The target, a putative pterin-4-alpha-carbinolamine dehydratase: MTERLSDTARKTVLGPLLDNGWELLGDRDAMRKTFKFKDFTEAFGWMTRAAMFAEKWDHHPEWSNTYNTVVVTLTTHDVDGLSALDAKLARKMDGL

The starting nanobody: QLQLVESGGGLVQAGGSLRLSCTASGRSAAMGWFRQGPGKEREFVALIRRSGSDTYYADSVKGRFTISRDNAKNTLYLQMNSLKSEDTAVYYCAANDVFSLNDKRWDYWGKGTRVTVSS

Predicted structure:
Amino acid sequence: MTERLSDTARKTVLGPLLDNGWELLGDRDAMRKTFKFKDFTEAFGWMTRAAMFAEKWDHHPEWSNTYNTVVVTLTTHDVDGLSALDAKLARKMDGL
Amino acid sequence: QLQLVESGGGLVQAGGSLRLSCTASGRSAAMGWFRQGPGKEREFVALIRRSGSDTYYADSVKGRFTISRDNAKNTLYLQMNSLKSEDTAVYYCAANDVFSLNDKRWDYWGKGTRVTVSS
């Protein structure tokens, strides 16, 4: 079963993600990043590639797309907070 | 509009200590300390999330500075130990709805309190 990140794991796991532009929400144990692309086609193509990994890992983002901008929010509803799966997907999204 | 008032700045000898305080007029999801040294860009120093125990420190201050908060009083603290001349700066309290290392993402700022570390 997926577990919420412990306080110790959070320091190790979340630090690099914050360095890469992820932000922690204040009202939820969740993280969010805004990705910008050249145009709509690039943004949607990126979302399609990200969706393939989200489906493979059965872990899906809360996200929206406006033209060249994608806002991604990651959290694990089963544990009402951030888990290792959120970090895993975030790292993949930073690399796509 | 959230109001932030810093206090505790001053002149201190290298190796000394200071404690900064910041009183907020209300709640916010994240609070933090940023600083701007002479001729430098504003940089994060230490950040703290209201929920949970998440704290983050700049590498230059790790082990010397401690951020804390009193949520009942809406007050943020920065304990600064083993101060160096490089710590000379105007220190700003900031508050925001999200926890971010990017100073441009922070909506509410105090006027700053000056810390001068003499050698």

The site combines a helical stretch of the target, including R10, G15, L18 and D19, with a strand carrying E23, L24 and L25 and a loop carrying G26, R28 and D29. At the start, the nanobody's D97 and F99 form backbone hydrogen bonds with target G26 and L24, while its R49 and R105 form salt bridges with target D29 and E23. Residues are numbered sequentially along each chain, without an antibody numbering scheme.

All structures here are models, and the binding effects estimated from them have not been checked by experiment. Each step alters the running best, initially the starting nanobody, and is compared with it.

Q: What does D54E+Y56F+V98L do to the starting nanobody?

A: It is predicted to be damaging, so the start remains the running best. Before the change, D54 grazes target R10 and L24, Y56 rests on target L18, and V98 lies against target E23 and L25. The substitutions look conservative, yet the variant cannot be placed reliably on the target, and their effects cannot be separated.

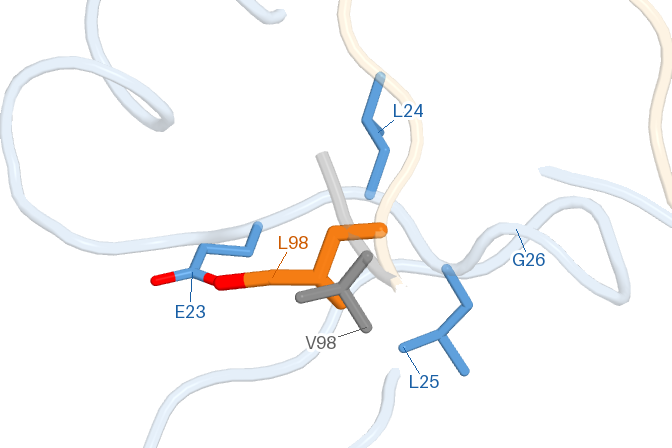
V98L beside target E23, L24, L25 and G26, with the old side chain gray, the new one orange and the target's residues blue. Here and below, any dashes link polar atoms that lie close in one sampled model; the text counts only contacts that most of the models share.

Q: What if F99I replaces an aromatic ring with a branched aliphatic side chain?

A: This is a predicted gain, and F99I is carried forward. The phenylalanine lies against target L18 and L24. Isoleucine gives up that packing in this model but keeps the backbone hydrogen bond to L24. The ring therefore seems dispensable, although the contacts do not explain the improvement.

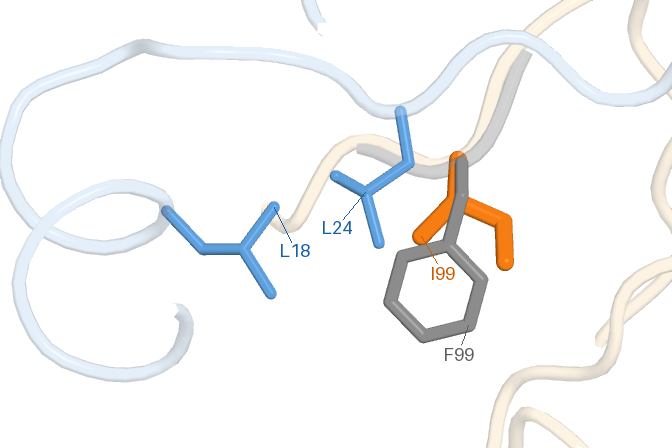
F99I with target L18 and L24.

Q: How does S51R fare?

A: It is predicted to be neutral and is not kept. Serine only brushes target G26, and arginine finds no lasting partner. This position probably contributes little with either side chain.

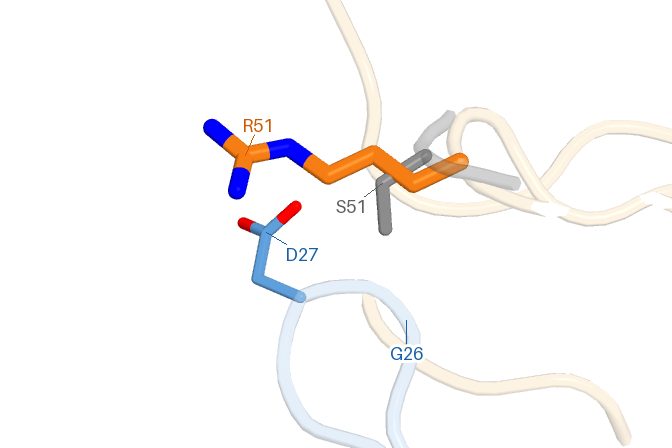
S51R near target G26 and D27.

Q: What follows from R49Y+Y56M+I99N?

A: A large predicted loss follows. In the running best, R49 pairs with target D29 and hydrogen bonds to the backbone of target R28, Y56 covers target L18 and L24, and I99 bonds to L24 through its backbone. The variant has no dependable binding geometry. Losing a charge, losing a ring or putting a polar amide near the target's leucines could each contribute.

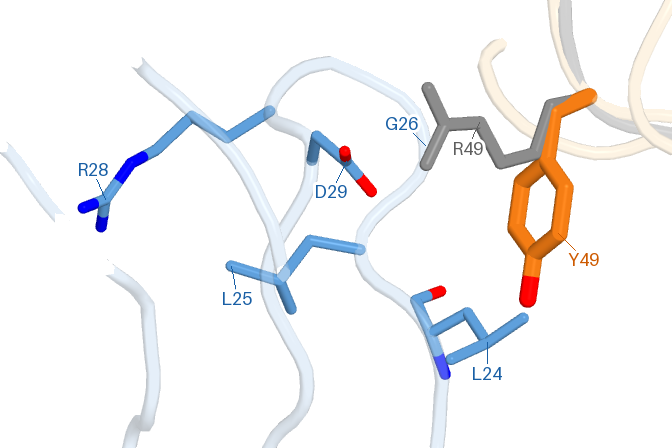
R49Y, laid onto the earlier design's pose, with target L24, L25, G26, R28 and D29.

Q: What happens with R105L alone?

A: It is predicted to be strongly deleterious. R105 lies against target E23 and forms a salt bridge with it, despite the nearby positive charge of target R32. With leucine, the model no longer settles on a clear complex, which suggests that the pairing with E23 outweighs any repulsion from R32.

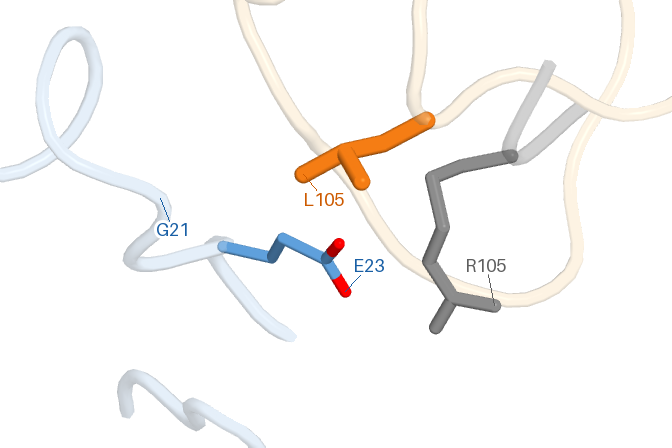
R105L with target G21 and E23.

Q: How does R49G+T55D+I99N compare with the running best?

A: The combination is predicted to be severely damaging. Glycine removes the side chain that reaches target D29, asparagine adds polarity where the nanobody bonds to target L24, and aspartate puts a charge at a position with no steady partner. The variant's placement is uncertain, and no single substitution can be blamed.

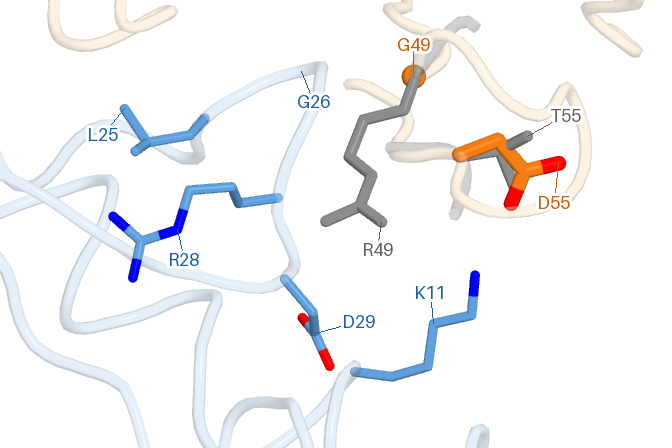
R49G+T55D, laid onto the earlier design's pose, with target K11, L25, G26, R28 and D29.

Q: What is the effect of D54T?

A: The result is a large predicted loss. In the running best, D54 forms a salt bridge with target R10, though it also sits near the like-charged target D29. Threonine is similar in size but uncharged, and the variant yields no convincing complex. The carboxylate facing R10 appears to be an important anchor.

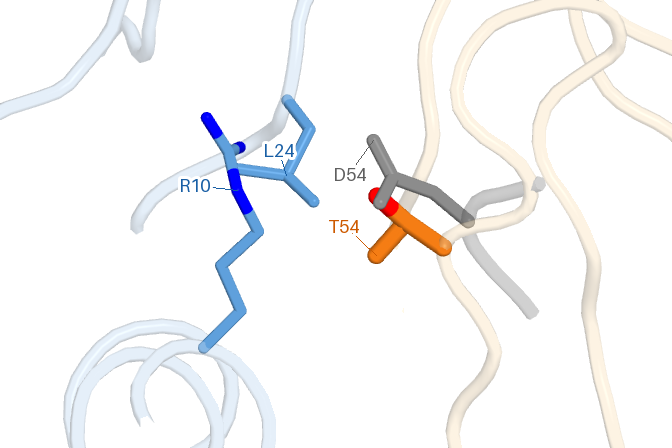
D54T with target R10 and L24.

Q: What if R49Y+R105N exchanges two arginines for uncharged polar residues?

A: The pair is predicted to be highly deleterious. Tyrosine and asparagine can form hydrogen bonds, but they cannot reproduce the salt bridges to target D29 and E23, and the nanobody's position becomes ill defined. This fits the R105L result without revealing what R49Y does alone.

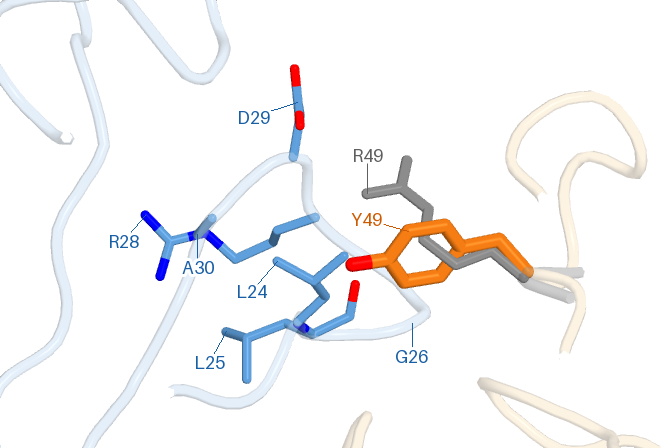
R49Y, laid onto the earlier design's pose, with target L24, L25, G26, R28, D29 and A30.

Q: Where does T55E+L101S lead?

A: It leads to a large predicted loss. T55 has no regular contact to lose, whereas L101 lies against target L18 and D19. A small, polar serine may leave L18 poorly covered, but there is no trustworthy complex to inspect, and the new glutamate could also be responsible.

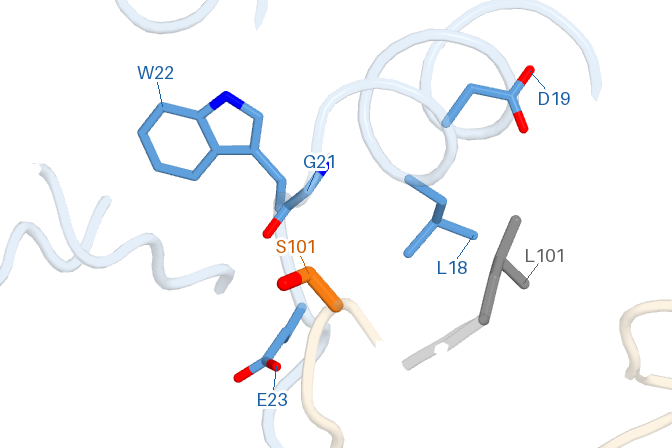
L101S, laid onto the earlier design's pose, with target L18, D19, G21, W22 and E23.

Q: What about L101V+D103P?

A: This step is predicted to be strongly advantageous, and both substitutions join F99I in the running best. Valine keeps the contact with target L18 and lets go of target D19, while neither aspartate nor proline at 103 steadily touches the target. Elsewhere, the nanobody's Y56 gains contact with target L14, and its S100 loses a hydrogen bond to target E23.

These small shifts hardly explain so large a gain. Proline restricts backbone motion and may help hold the binding loop in shape, but neither substitution is tested alone.

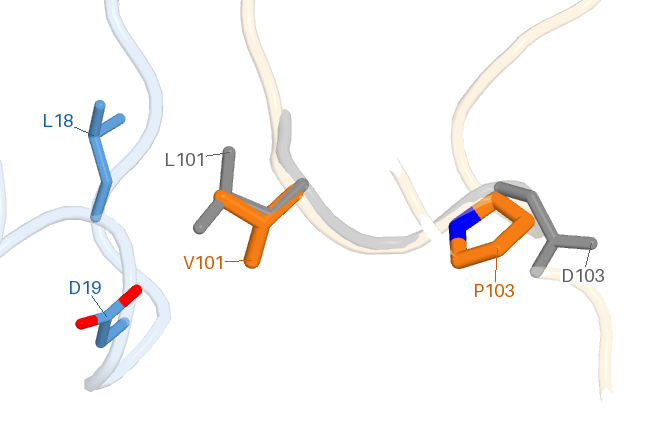
L101V+D103P with target L18 and D19.

Q: What does adding a hydroxyl through A29S do?

A: It is predicted to be tolerated, with no clear change, and the running best keeps alanine. Both side chains sit against target G26, so either small residue seems to suit this spot.

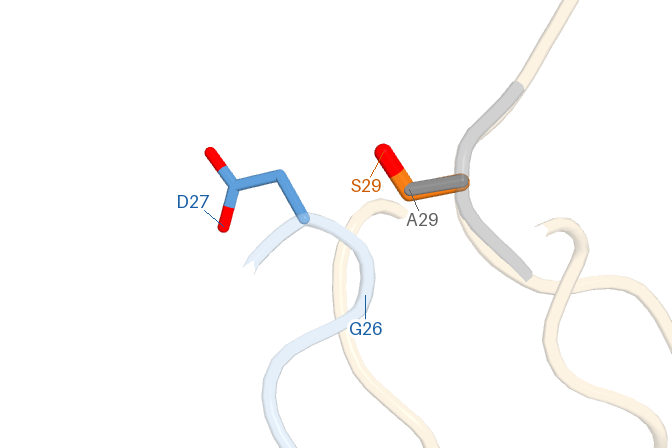
A29S beside target G26 and D27.

Q: How does the design respond to R49E+D97E+R105S?

A: It suffers a large predicted loss. R49E puts a negative charge where arginine pairs with target D29, and R105S removes the charged partner of target E23. D97 binds target G26 through its backbone, which glutamate could in principle also do. The arginine substitutions are thus the likelier causes, though the model offers no reliable arrangement to confirm it.

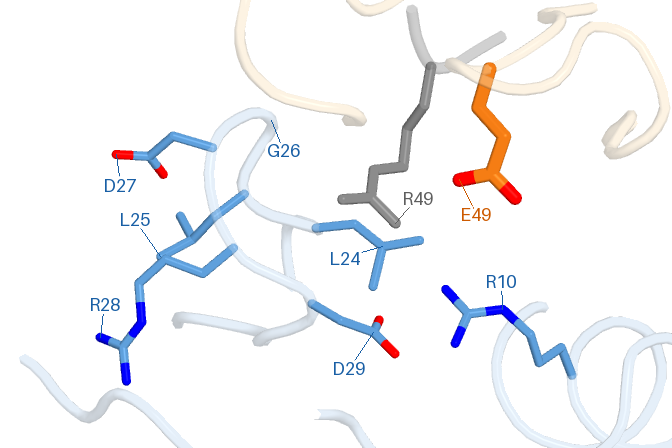
R49E with target R10, L24, L25, G26, D27, R28 and D29.

Q: What does R105N do on its own?

A: It is predicted to be deleterious. The salt bridge to target E23 gives way to a glancing contact from the shorter, neutral asparagine. With both a hydrophobic and a polar replacement faring worse, the position seems to need arginine's charge, its reach or both.

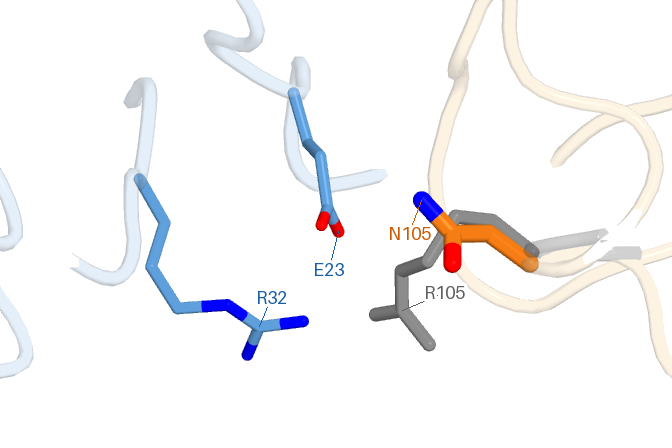
R105N with target E23 and R32.

Q: What comes of S28T+D54E, which adds a carbon to each side chain?

A: The outcome is a predicted loss. Position 28 has no steady hold on the target either way. E54 loses the salt bridge to target R10 and only skims that residue and target L14 and L24. Hydrogen bonds from the nanobody's R49 to the backbone of target R28, and from its S53 to target D7, also disappear. The longer acid may unsettle its neighbours, although this step does not isolate it.

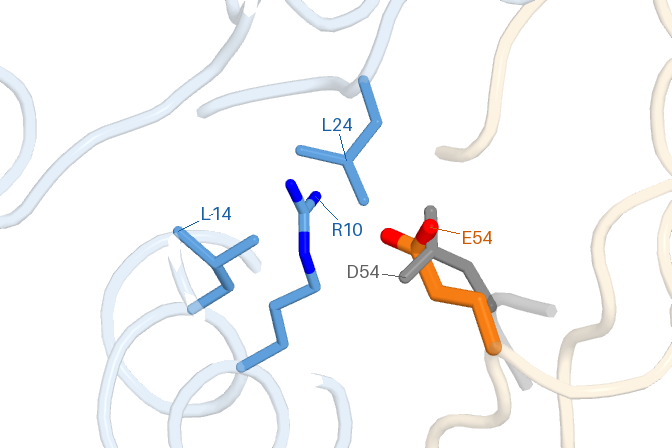
D54E with target R10, L14 and L24.

Q: What happens when R49D+D54E+V101R redistributes charge across the interface?

A: The set is predicted to be damaging. D49 loses arginine's salt bridge to target D29 and its hydrogen bonds to the backbone of target L25 and R28. The nanobody's A29, S53 and S100 lose contacts too. In return, E54 keeps a salt bridge to target R10, R101 adds one to target D19, and the nanobody's R50 bonds to the backbone of target G26. The new contacts apparently fail to make up for those lost.

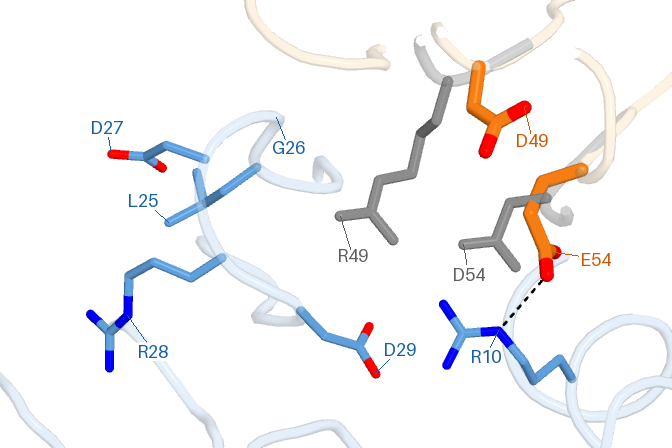
R49D+D54E with target R10, L25, G26, D27, R28 and D29.

Q: How does V98E turn out?

A: It is predicted to be very damaging. Valine nestles against target E23 and L25, and with glutamate the model finds no credible fit. An acid here would plausibly be repelled by E23 and make a poor neighbour for the hydrophobic L25.

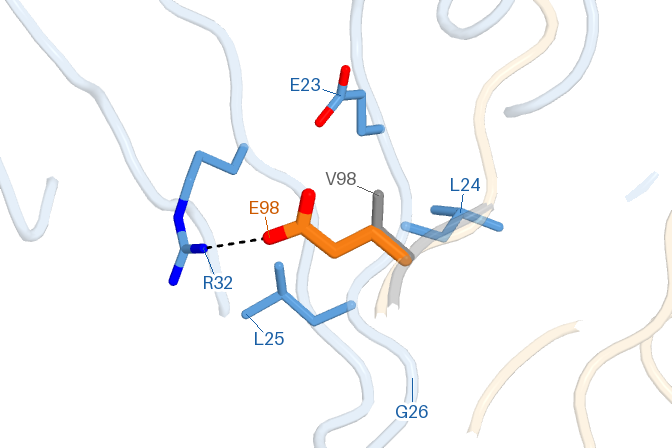
V98E with target E23, L24, L25, G26 and R32.

Q: What does T55I+I99L+V101K bring?

A: It brings a predicted gain, and all three substitutions enter the running best. Position 55 still only grazes target K11. L99 keeps the backbone bond and packing with target L24, but drops the contact that I99 has by now made with target L18. Lysine at 101 still covers L18, and adds a salt bridge to target D19 and a hydrogen bond to the backbone of target G15. Meanwhile, the nanobody's S53 and S100 lose contact with target D7 and E23, respectively.

A hydrocarbon stem with a charged tip suits a leucine next to an aspartate, so lysine is an attractive explanation, but the gain belongs to the three substitutions together.

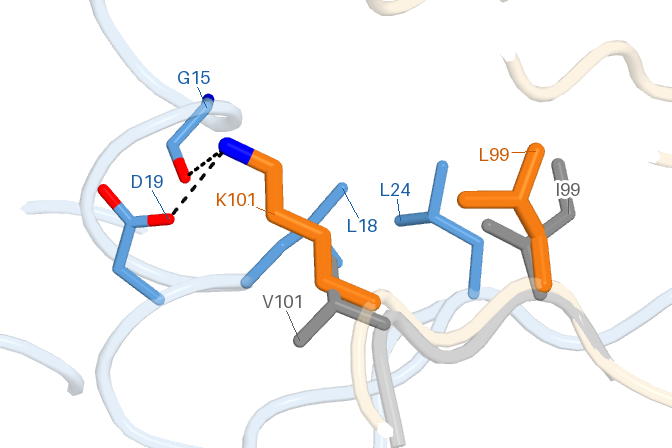
I99L+V101K with target G15, L18, D19 and L24.

Q: What does D54E do by itself in this background?

A: It produces a large predicted loss. Glutamate preserves the salt bridge to target R10, but neither it nor the nanobody's R49 now rests against target L24. Since the charge is unchanged, the shorter aspartate probably allows a closer local fit.

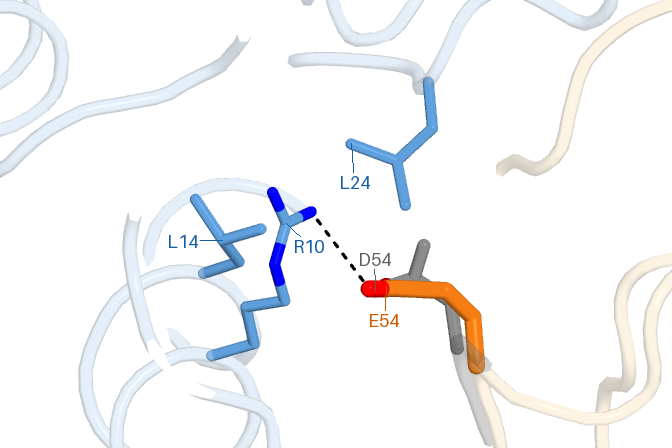
D54E alongside target R10, L14 and L24.

The best design overall carries T55I+F99L+L101K+D103P relative to the start. It represents a large predicted gain, and its interface is modelled with confidence.

Its sequence: QLQLVESGGGLVQAGGSLRLSCTASGRSAAMGWFRQGPGKEREFVALIRRSGSDIYYADSVKGRFTISRDNAKNTLYLQMNSLKSEDTAVYYCAANDVLSKNPKRWDYWGKGTRVTVSS

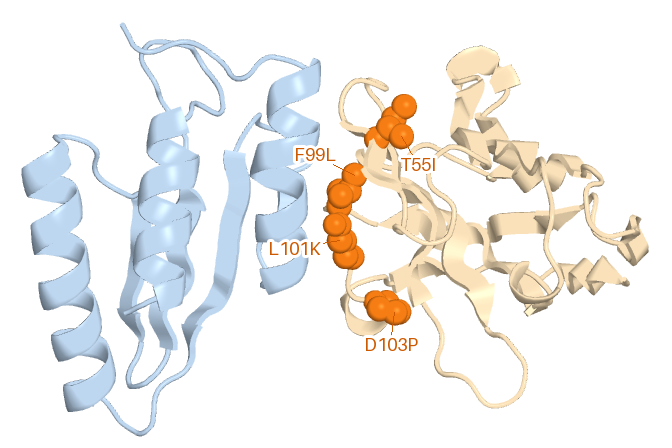
The whole final complex, with the target pale blue, the nanobody pale orange and the side chains that differ from the start as orange spheres.

The predictions favor a binder that pairs its backbone with the target's strand and adjoining loop, through positions 99 and 97 facing target L24 and G26. Hydrophobic contacts surround these bonds: V98 meets target L25, an aliphatic residue at 99 meets target L24, and Y56 lies across target G15, L18 and L24. A small residue at 29 fits beside target G26.

Around this core, the models favor charges of suitable length, most clearly aspartate at 54 for target R10 and arginine at 105 for target E23. Other preferences rest only on combined substitutions: lysine at 101 for target L18 and D19, proline at 103 in the binding loop, and arginine at 49, which in the final model contacts target L24 and the backbone of L25.

The predictions argue against lengthening or neutralizing D54, replacing R105 with an uncharged residue, or putting an acid at 98. Less directly, they also disfavor giving up R49 and placing small polar residues at 99 or 101, beside the target's leucines.